Engineer: What surface of the target does this binder cover?

Analyst: A mixed patch of helices, strands and loops on 1-acyl-sn-glycerol-3-phosphate acyltransferase from Actinomyces. The binder is a 64-residue minibinder with two helices and a short tail. All structures and binding effects here are computed, not measured in a laboratory.

Engineer: The target sequence is MTPFYRFASRGAIIPFLKAVSRQHVTGTENIPPSGGFVAVANHLSDLDSLTAMRALVDVDVPAYSLAKSSLFEIPLLGRVFKAGGQIPVYRDTAQAGNALVEAERRLRAGDVVMVFPEGTLSRDPLQWPMTGKTGAARLAMATGVPVLPMGQWGAQDIIDSFGGGFHPFPRKDVRVVIGEPLDLSRFGSDTTDRDAVREATAEIMRAITALVEQLRGLKAPRPYDMRYDGDPGKGKRGVRRPDPAPGAQDGGTA

The binder starts as SEAEENMRENMEDLREAARNLIQALRDFIASFRTGGVPQKLQEFINAIGRYIGATNRAIFGVVI

Modelled complex:
Amino acid sequence: MTPFYRFASRGAIIPFLKAVSRQHVTGTENIPPSGGFVAVANHLSDLDSLTAMRALVDVDVPAYSLAKSSLFEIPLLGRVFKAGGQIPVYRDTAQAGNALVEAERRLRAGDVVMVFPEGTLSRDPLQWPMTGKTGAARLAMATGVPVLPMGQWGAQDIIDSFGGGFHPFPRKDVRVVIGEPLDLSRFGSDTTDRDAVREATAEIMRAITALVEQLRGLKAPRPYDMRYDGDPGKGKRGVRRPDPAPGAQDGGTA
Amino acid sequence: SEAEENMRENMEDLREAARNLIQALRDFIASFRTGGVPQKLQEFINAIGRYIGATNRAIFGVVI
Repeated sequence: MTPFYRFASRGAIIPFLKAVSRQHVTGTENIPPSGGFVAVANHLSDLDSLTAMRALVDVDVPAYSLAKSSLFEIPLLGRVFKAGGQIPVYRDTAQAGNALVEAERRLRAGDVVMVFPEGTLSRDPLQWPMTGKTGAARLAMATGVPVLPMGQWGAQDIIDSFGGGFHPFPRKDVRVVIGEPLDLSRFGSDTTDRDAVREATAEIMRAITALVEQLRGLKAPRPYDMRYDGDPGKGKRGVRRPDPAPGAQDGGTA
Repeated sequence: SEAEENMRENMEDLREAARNLIQALRDFIASFRTGGVPQKLQEFINAIGRYIGATNRAIFGVVI
């Protein structure tokens, strides 16, 4: 952890989080003792990227995110991001593939990369994890590093990103649970194998969902799927459609 | 690409949140003359939260 990363996180961000929340973390014994890993979490609030990263930083495990490369070009601020070790992502399609290469390099060097597989805030009407994007699975398959699943609950009561506003006081409880590392080696290392990547992604999302079930004391429904259930748009949660009939959907794929 | 569009949207959201924060501050200050202070204070608090959220998305919200 660089001195700058330590100062920014423990000198500014964590004091802010302590002012607005009471954070409860369990499962820190599951964190791999050495080597790189992909940390993955559900995403309910624009605040929970900070609360998820804090859970690792509080036990001296710095996690790094992918950040837009243009942020690195801003004078002074770009030096801050470089000193903090953030991973630049370039804006065009060819350079987006280069972002995964850099993340893979960092993982092989023993760094921790944080990913929110849902790719956006969950659209599930009851705040369950929805279906995930494939990037975390592809990083883990390409590098052979474990995936550390994390579940979190409560940050949405502080920043309600779906129109409920900002509620810094009184302090709210935020709960984070860290699950056992996933070894995705059974899915192979071929990240162009769509079926393997999809199955690995589903395993990641099942692990996150099980942690959220643990936090909520409830059984999750099937994951909300924007392709099947619909994309409700920015700032809105969706409505879950009835499940498709078993077997009847095989011939109607599309 | 989906990742490229997501990054552009996050940056546009941050710019919009910054403009809205400035306007909400101006509206709150003006409310001491025009009335509606508690409502304008709440709107300003909410604009702060949206700015924090947009900043976090710009930093951490790259889709892969």

That is our initial working design, and every mutation is on the binder. Does E4->A with I45->V reduce binding?

Analyst: Yes, binding is predicted to drop. Position 4, in the first helix, nearly lets go of target R91, while the smaller valine in the second helix still meets target F166 and P168. Either could be responsible.

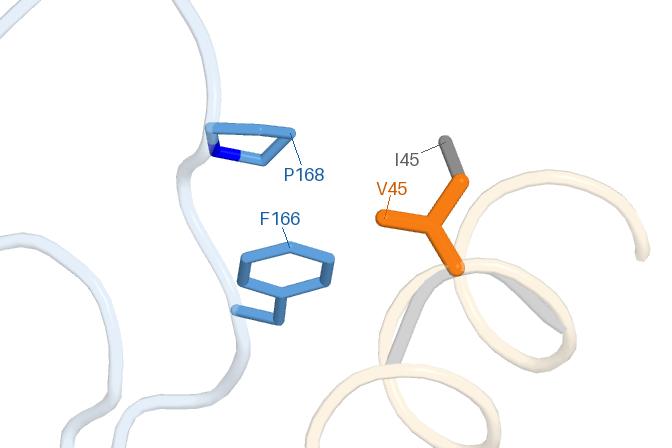
I45->V beside target F166 and P168, with the old side chain gray, the new one orange and target residues blue. Here and below, any dashes link polar atoms that lie close in one sampled model; the text follows the consensus of the predictions, so the two can differ.

Engineer: Claim: the G49->M variant and the working design bind about equally. True or false?

Analyst: False; it is predicted to bind far worse. This second-helix glycine grazes target I159 and F166, and methionine leaves no reliable pose, probably for lack of room.

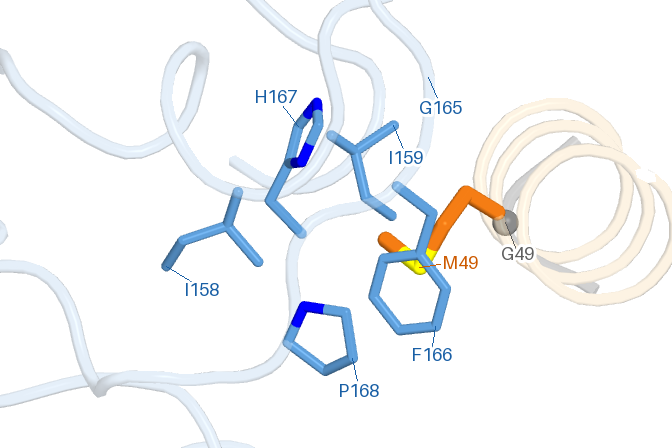
G49->M, overlaid on the earlier pose, near target I159 and F166.

Engineer: Is the R57->M variant a stronger binder?

Analyst: No, far weaker in the prediction. The second-helix arginine lies against target D46 and forms a salt bridge with it. Neutral methionine cannot pair with that charge, which may explain why no dependable pose emerges.

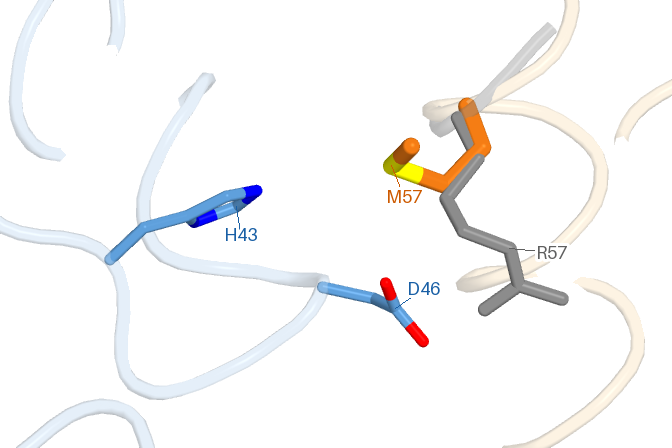
R57->M, overlaid on the earlier pose, near target H43 and D46.

Engineer: How does S1->K, N46->R, F60->T and I64->S fare?

Analyst: Far worse, as modelled, with no settled pose. Binder S1 had no steady partner, but N46 hydrogen-bonded to target F166's backbone. Binder F60 sat against target S49, L50, M53 and S65, and the tail's I64 against target L66, L100, V115 and G135. Small polar replacements plausibly underfill those sites, though no mutation is isolated.

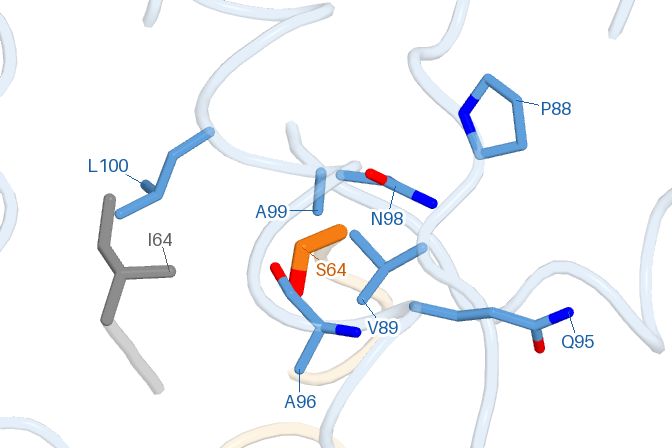
I64->S, overlaid on the earlier pose, near target V89 and L100.

Engineer: Does N56->Q reduce binding?

Analyst: Yes, according to the prediction. This second-helix asparagine touches target L50 and hydrogen-bonds to target D46's backbone. Glutamine gives no trustworthy pose; perhaps its amide reaches too far.

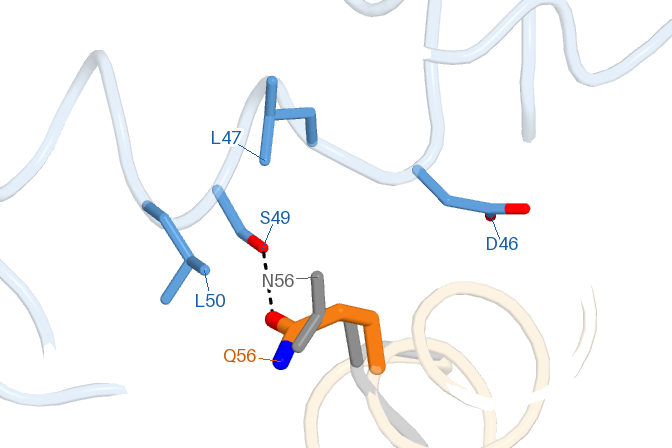
N56->Q among target D46, L47, S49 and L50.

Engineer: Claim: E2->Q with G53->V leaves binding about equal. True or false?

Analyst: False; predicted binding is worse. Position 2 loses its salt bridge to target K133, and valine presses on target D46, which glycine only brushed. The binder shifts, gaining contact with target L77 but losing some with target R91 and F166.

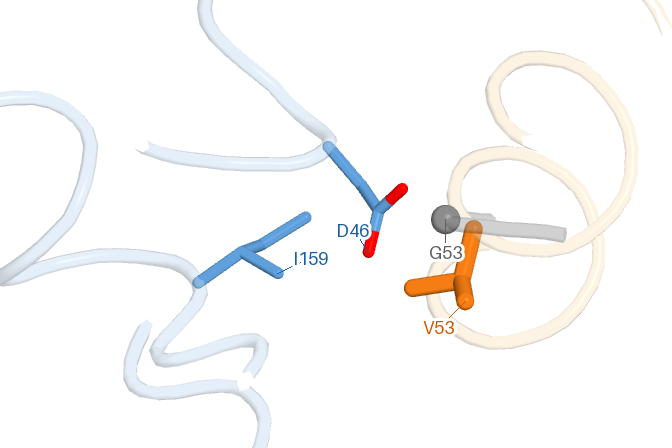
G53->V near target D46 and I159.

Engineer: Is the variant with M7->D and N46->D stronger?

Analyst: Yes, it is predicted stronger and becomes the working design. Methionine only rested against target K68 and R91; aspartate keeps K68 and forms a salt bridge with R91. Binder A3 and V63 also pick up R91, while binder D46 retains the hydrogen bond to target F166. The new charge pairing is a plausible cause, but the mutations came together.

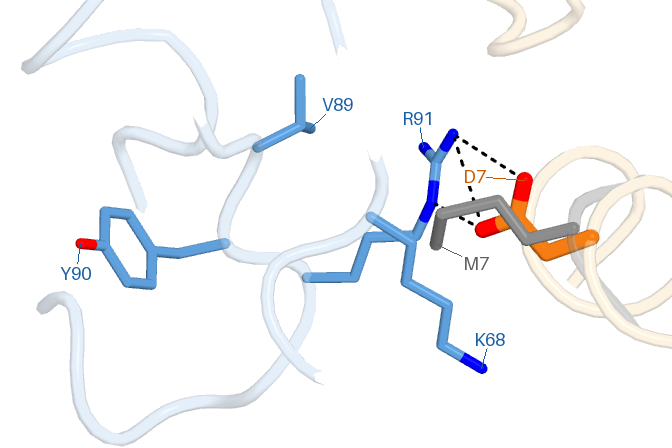
M7->D beside target K68 and R91.

Engineer: How does G49->D with F60->M compare?

Analyst: It is predicted to fare far worse, with no reliable pose. Aspartate puts bulk and charge beside the target's hydrophobic I159 and F166, and methionine removes the ring that lay against target L50 and M53. Either could hurt.

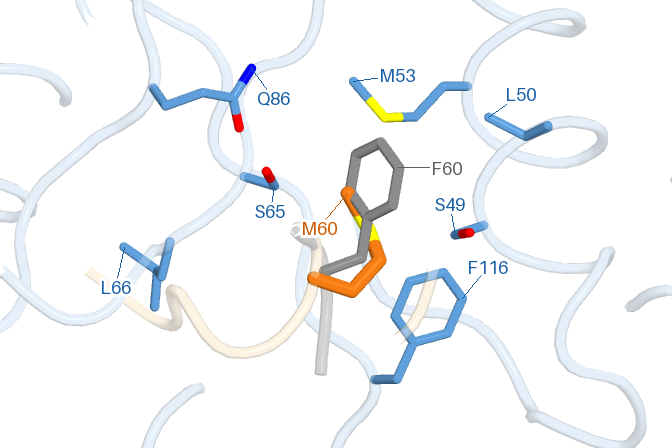
F60->M, overlaid on the earlier pose, near target S49, L50, M53 and S65.

Engineer: Does combining E2->Y, G53->H, F60->L and I64->A reduce binding?

Analyst: Yes, sharply, in the model. Tyrosine loses the salt bridge to target K133, while histidine hydrogen-bonds to target D46. The binder shifts: L60 moves to target H43 and F116, and A64 to target K133, giving up the backbone hydrogen bonds to target G135 and R138. The new contacts apparently don't compensate.

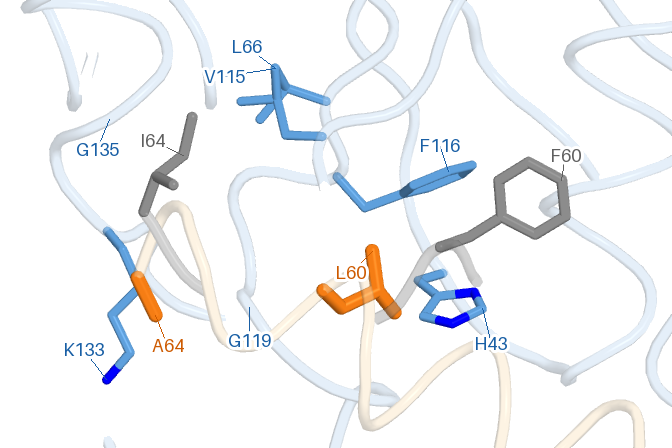
I64->A and F60->L with target H43, F116, K133 and G135.

Engineer: Claim: Q42->L, F60->T, V63->Q and I64->T together leave binding about equal. True or false?

Analyst: False; computed binding is far worse, and the pose is uncertain. Binder Q42 only skimmed target F166. The other mutations make hydrophobic contact residues polar, including V63, which lay against target G119 and K133. That seems the likelier cost.

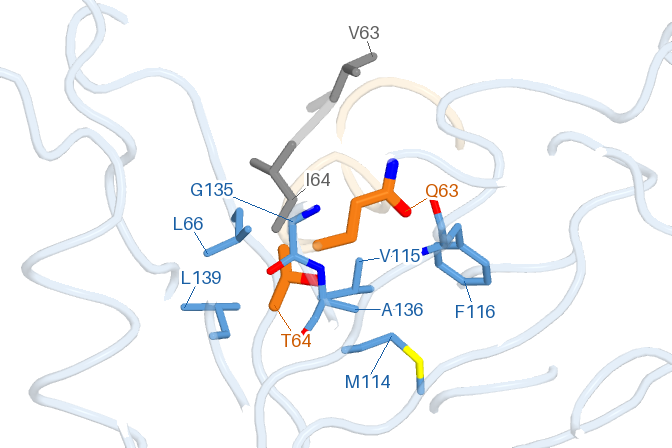
I64->T and V63->Q, overlaid on the earlier pose, near target L66, V115 and G135.

Engineer: Is the variant with A3->E and D7->Q stronger?

Analyst: No, it is expected to be weaker. Both first-helix positions lose target R91, although glutamine still touches target K68. Binder E2's salt bridge goes too. This fits a useful charge at position 7, without proving it.

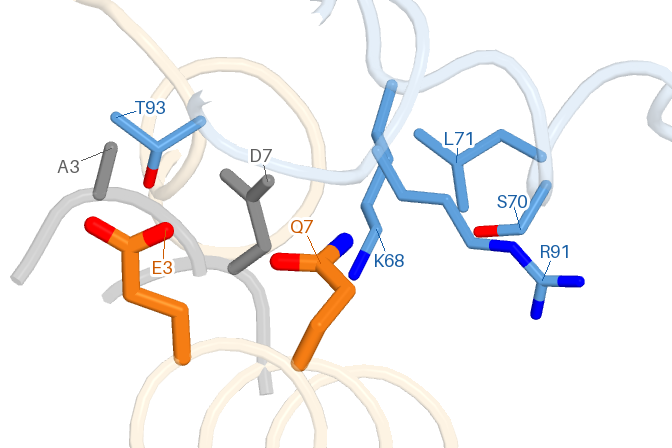
D7->Q and A3->E near target K68 and R91.

Engineer: How does E9->W with I64->L fare?

Analyst: Worse, by prediction. Tryptophan leans on target K234, which glutamate hardly reached, but binder D13 and E2 lose their salt bridges. Leucine keeps target L66, V115 and R138 yet loses target L100 and the hydrogen bond to G135, so side-chain shape may matter here.

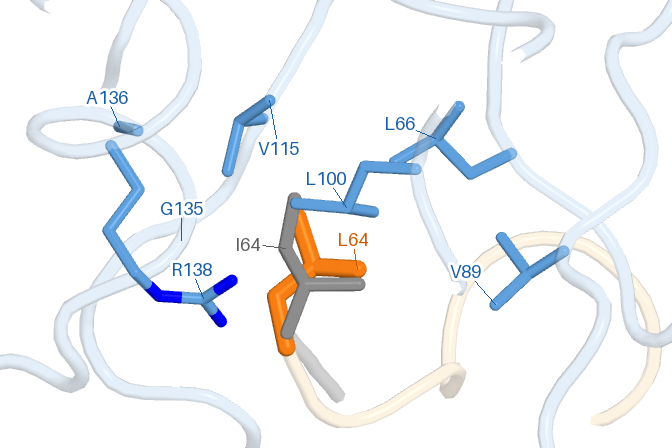
I64->L among target L66, L100, V115, G135 and R138.

Engineer: Does N56->Q with I64->Q reduce binding?

Analyst: Yes, the predicted loss is large, with no dependable pose. N56->Q alone cost less, suggesting that an amide suits isoleucine's hydrophobic pocket poorly.

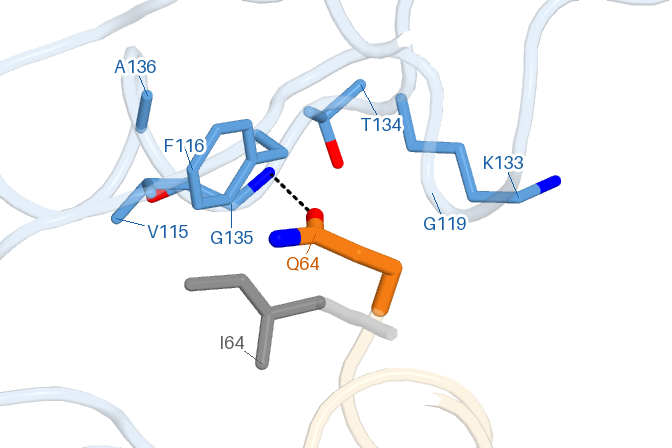
I64->Q near target V115, K133 and G135.

Engineer: Claim: E4->K, D13->E, G49->E and I52->F together leave binding about equal. True or false?

Analyst: False; it is modelled as far worse, with no settled pose. Lysine brings a like charge toward target R91, and glutamate lengthens the partner of target K234. Positions 49 and 52 both grow beside target I159 and F166. Crowding is plausible, and replacing G49 was costly on its own.

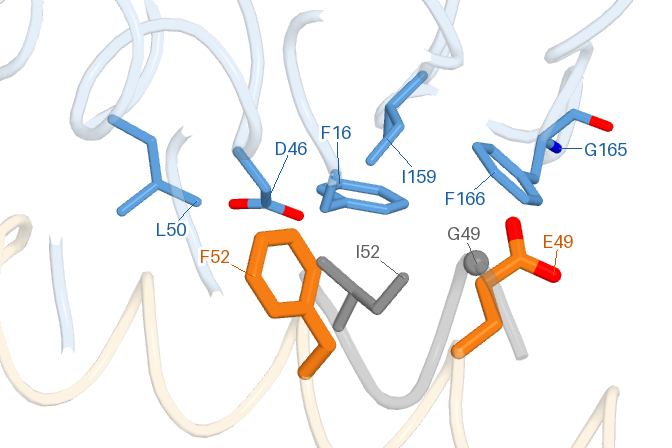
I52->F and G49->E near target F16, I159 and F166.

Engineer: Is the N56->L variant a stronger binder?

Analyst: Yes, it is predicted stronger and becomes the working design. Leucine gives up asparagine's hydrogen bond but nestles against target D46, L47 and L50. Given glutamine's result, this site seems to reward hydrophobic fit over a longer polar group.

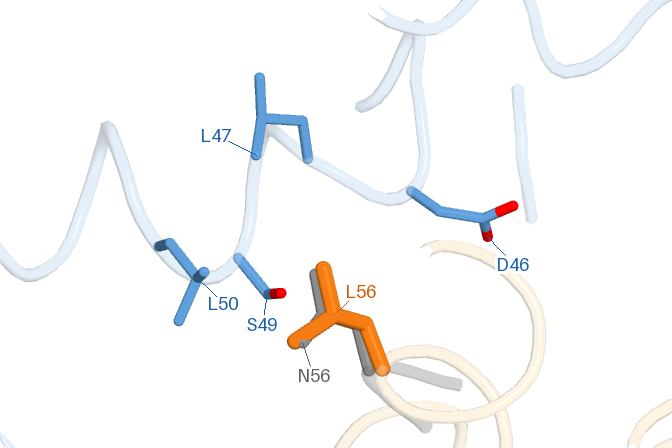
N56->L among target D46, L47, S49 and L50.

Engineer: How does N6->Q, A18->R, A58->V and V63->A fare?

Analyst: Better, as computed, so all four carry forward. Q6 hydrogen-bonds to target G119's backbone, where asparagine had no steady partner, and A63 keeps valine's contacts. Position 18 still has no stable contact, and 58 still only grazes target L71. Binder I59 gains a backbone hydrogen bond to target Q86, while E2 loses its salt bridge. No single mutation can take the credit.

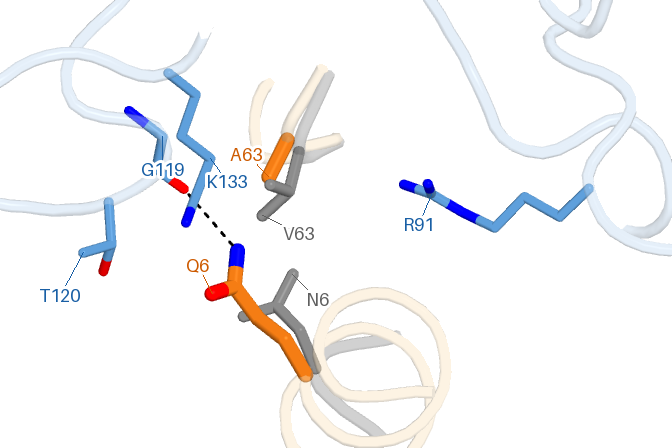
V63->A and N6->Q near target R91, G119, T120 and K133.

Engineer: Does D13->N reduce binding?

Analyst: No, predicted binding holds, and the working design keeps D13. The first-helix salt bridge to target K234 disappears, so it probably contributes little.

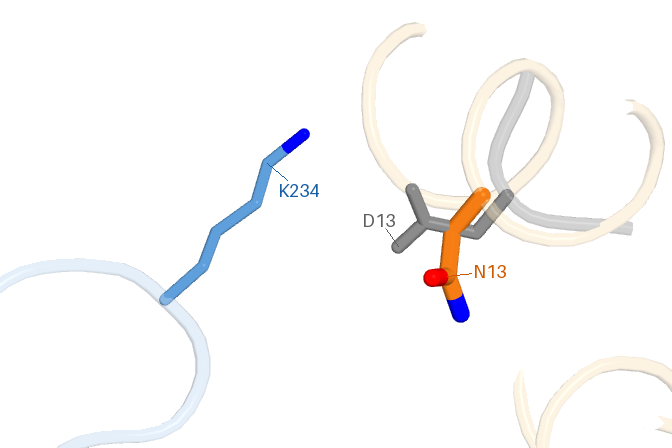
D13->N near target K234.

Engineer: Claim: D13->E, D46->S, I52->Y and I59->V together leave binding about equal. True or false?

Analyst: False; the prediction is far worse. E13 keeps the salt bridge, but S46 loses the hydrogen bond to target F166, and Y52 leaves target I159 and F166. V59 still touches target F81 but loses the bond to target Q86. The losses around F166 may matter most.

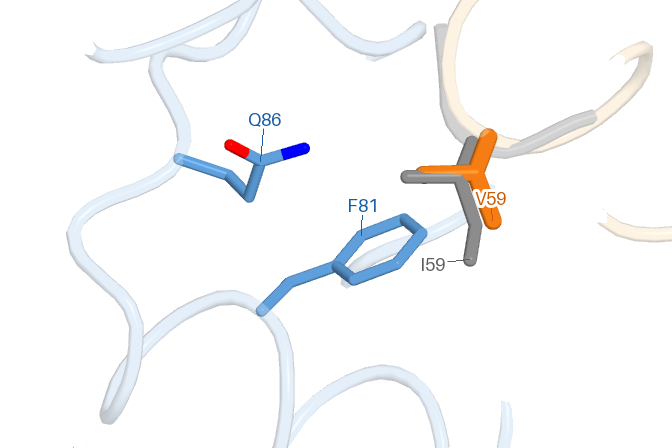
I59->V near target F81 and Q86.

Engineer: Which design is best overall?

Analyst: The one carrying N6->Q, M7->D, A18->R, N46->D, N56->L, A58->V and V63->A. It is predicted to bind far better than the start, with a confidently modelled interface.

Its sequence is SEAEEQDRENMEDLREARRNLIQALRDFIASFRTGGVPQKLQEFIDAIGRYIGATLRVIFGVAI

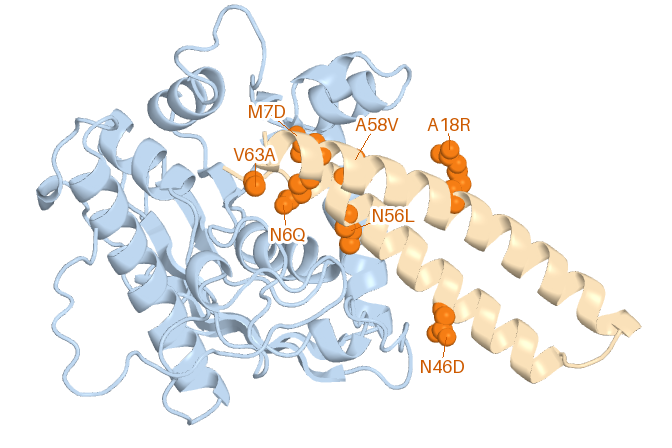
The final complex, with the target pale blue, the binder pale orange and side chains that differ from the start as orange spheres.

Engineer: What does this target want from a binder?

Analyst: The predictions favor a largely hydrophobic second helix and tail: I45, I48 and I52 around target F166, L56 against target L47 and L50, F60 against target L50 and M53, and I64 against target L66, L100 and V115. They also favor binder R57 pairing with target D46. Support for binder D7 at target R91, and for binder Q6 and D46 hydrogen-bonding to the target's backbone, comes only from combined mutations. The charge at binder 13 looks optional.

The predictions argue against a side chain at binder 49, glutamine at 56 and losing the positive charge at 57. Less certainly, they discourage bulk at 52 or 53 and smaller or polar residues at 60 and 64.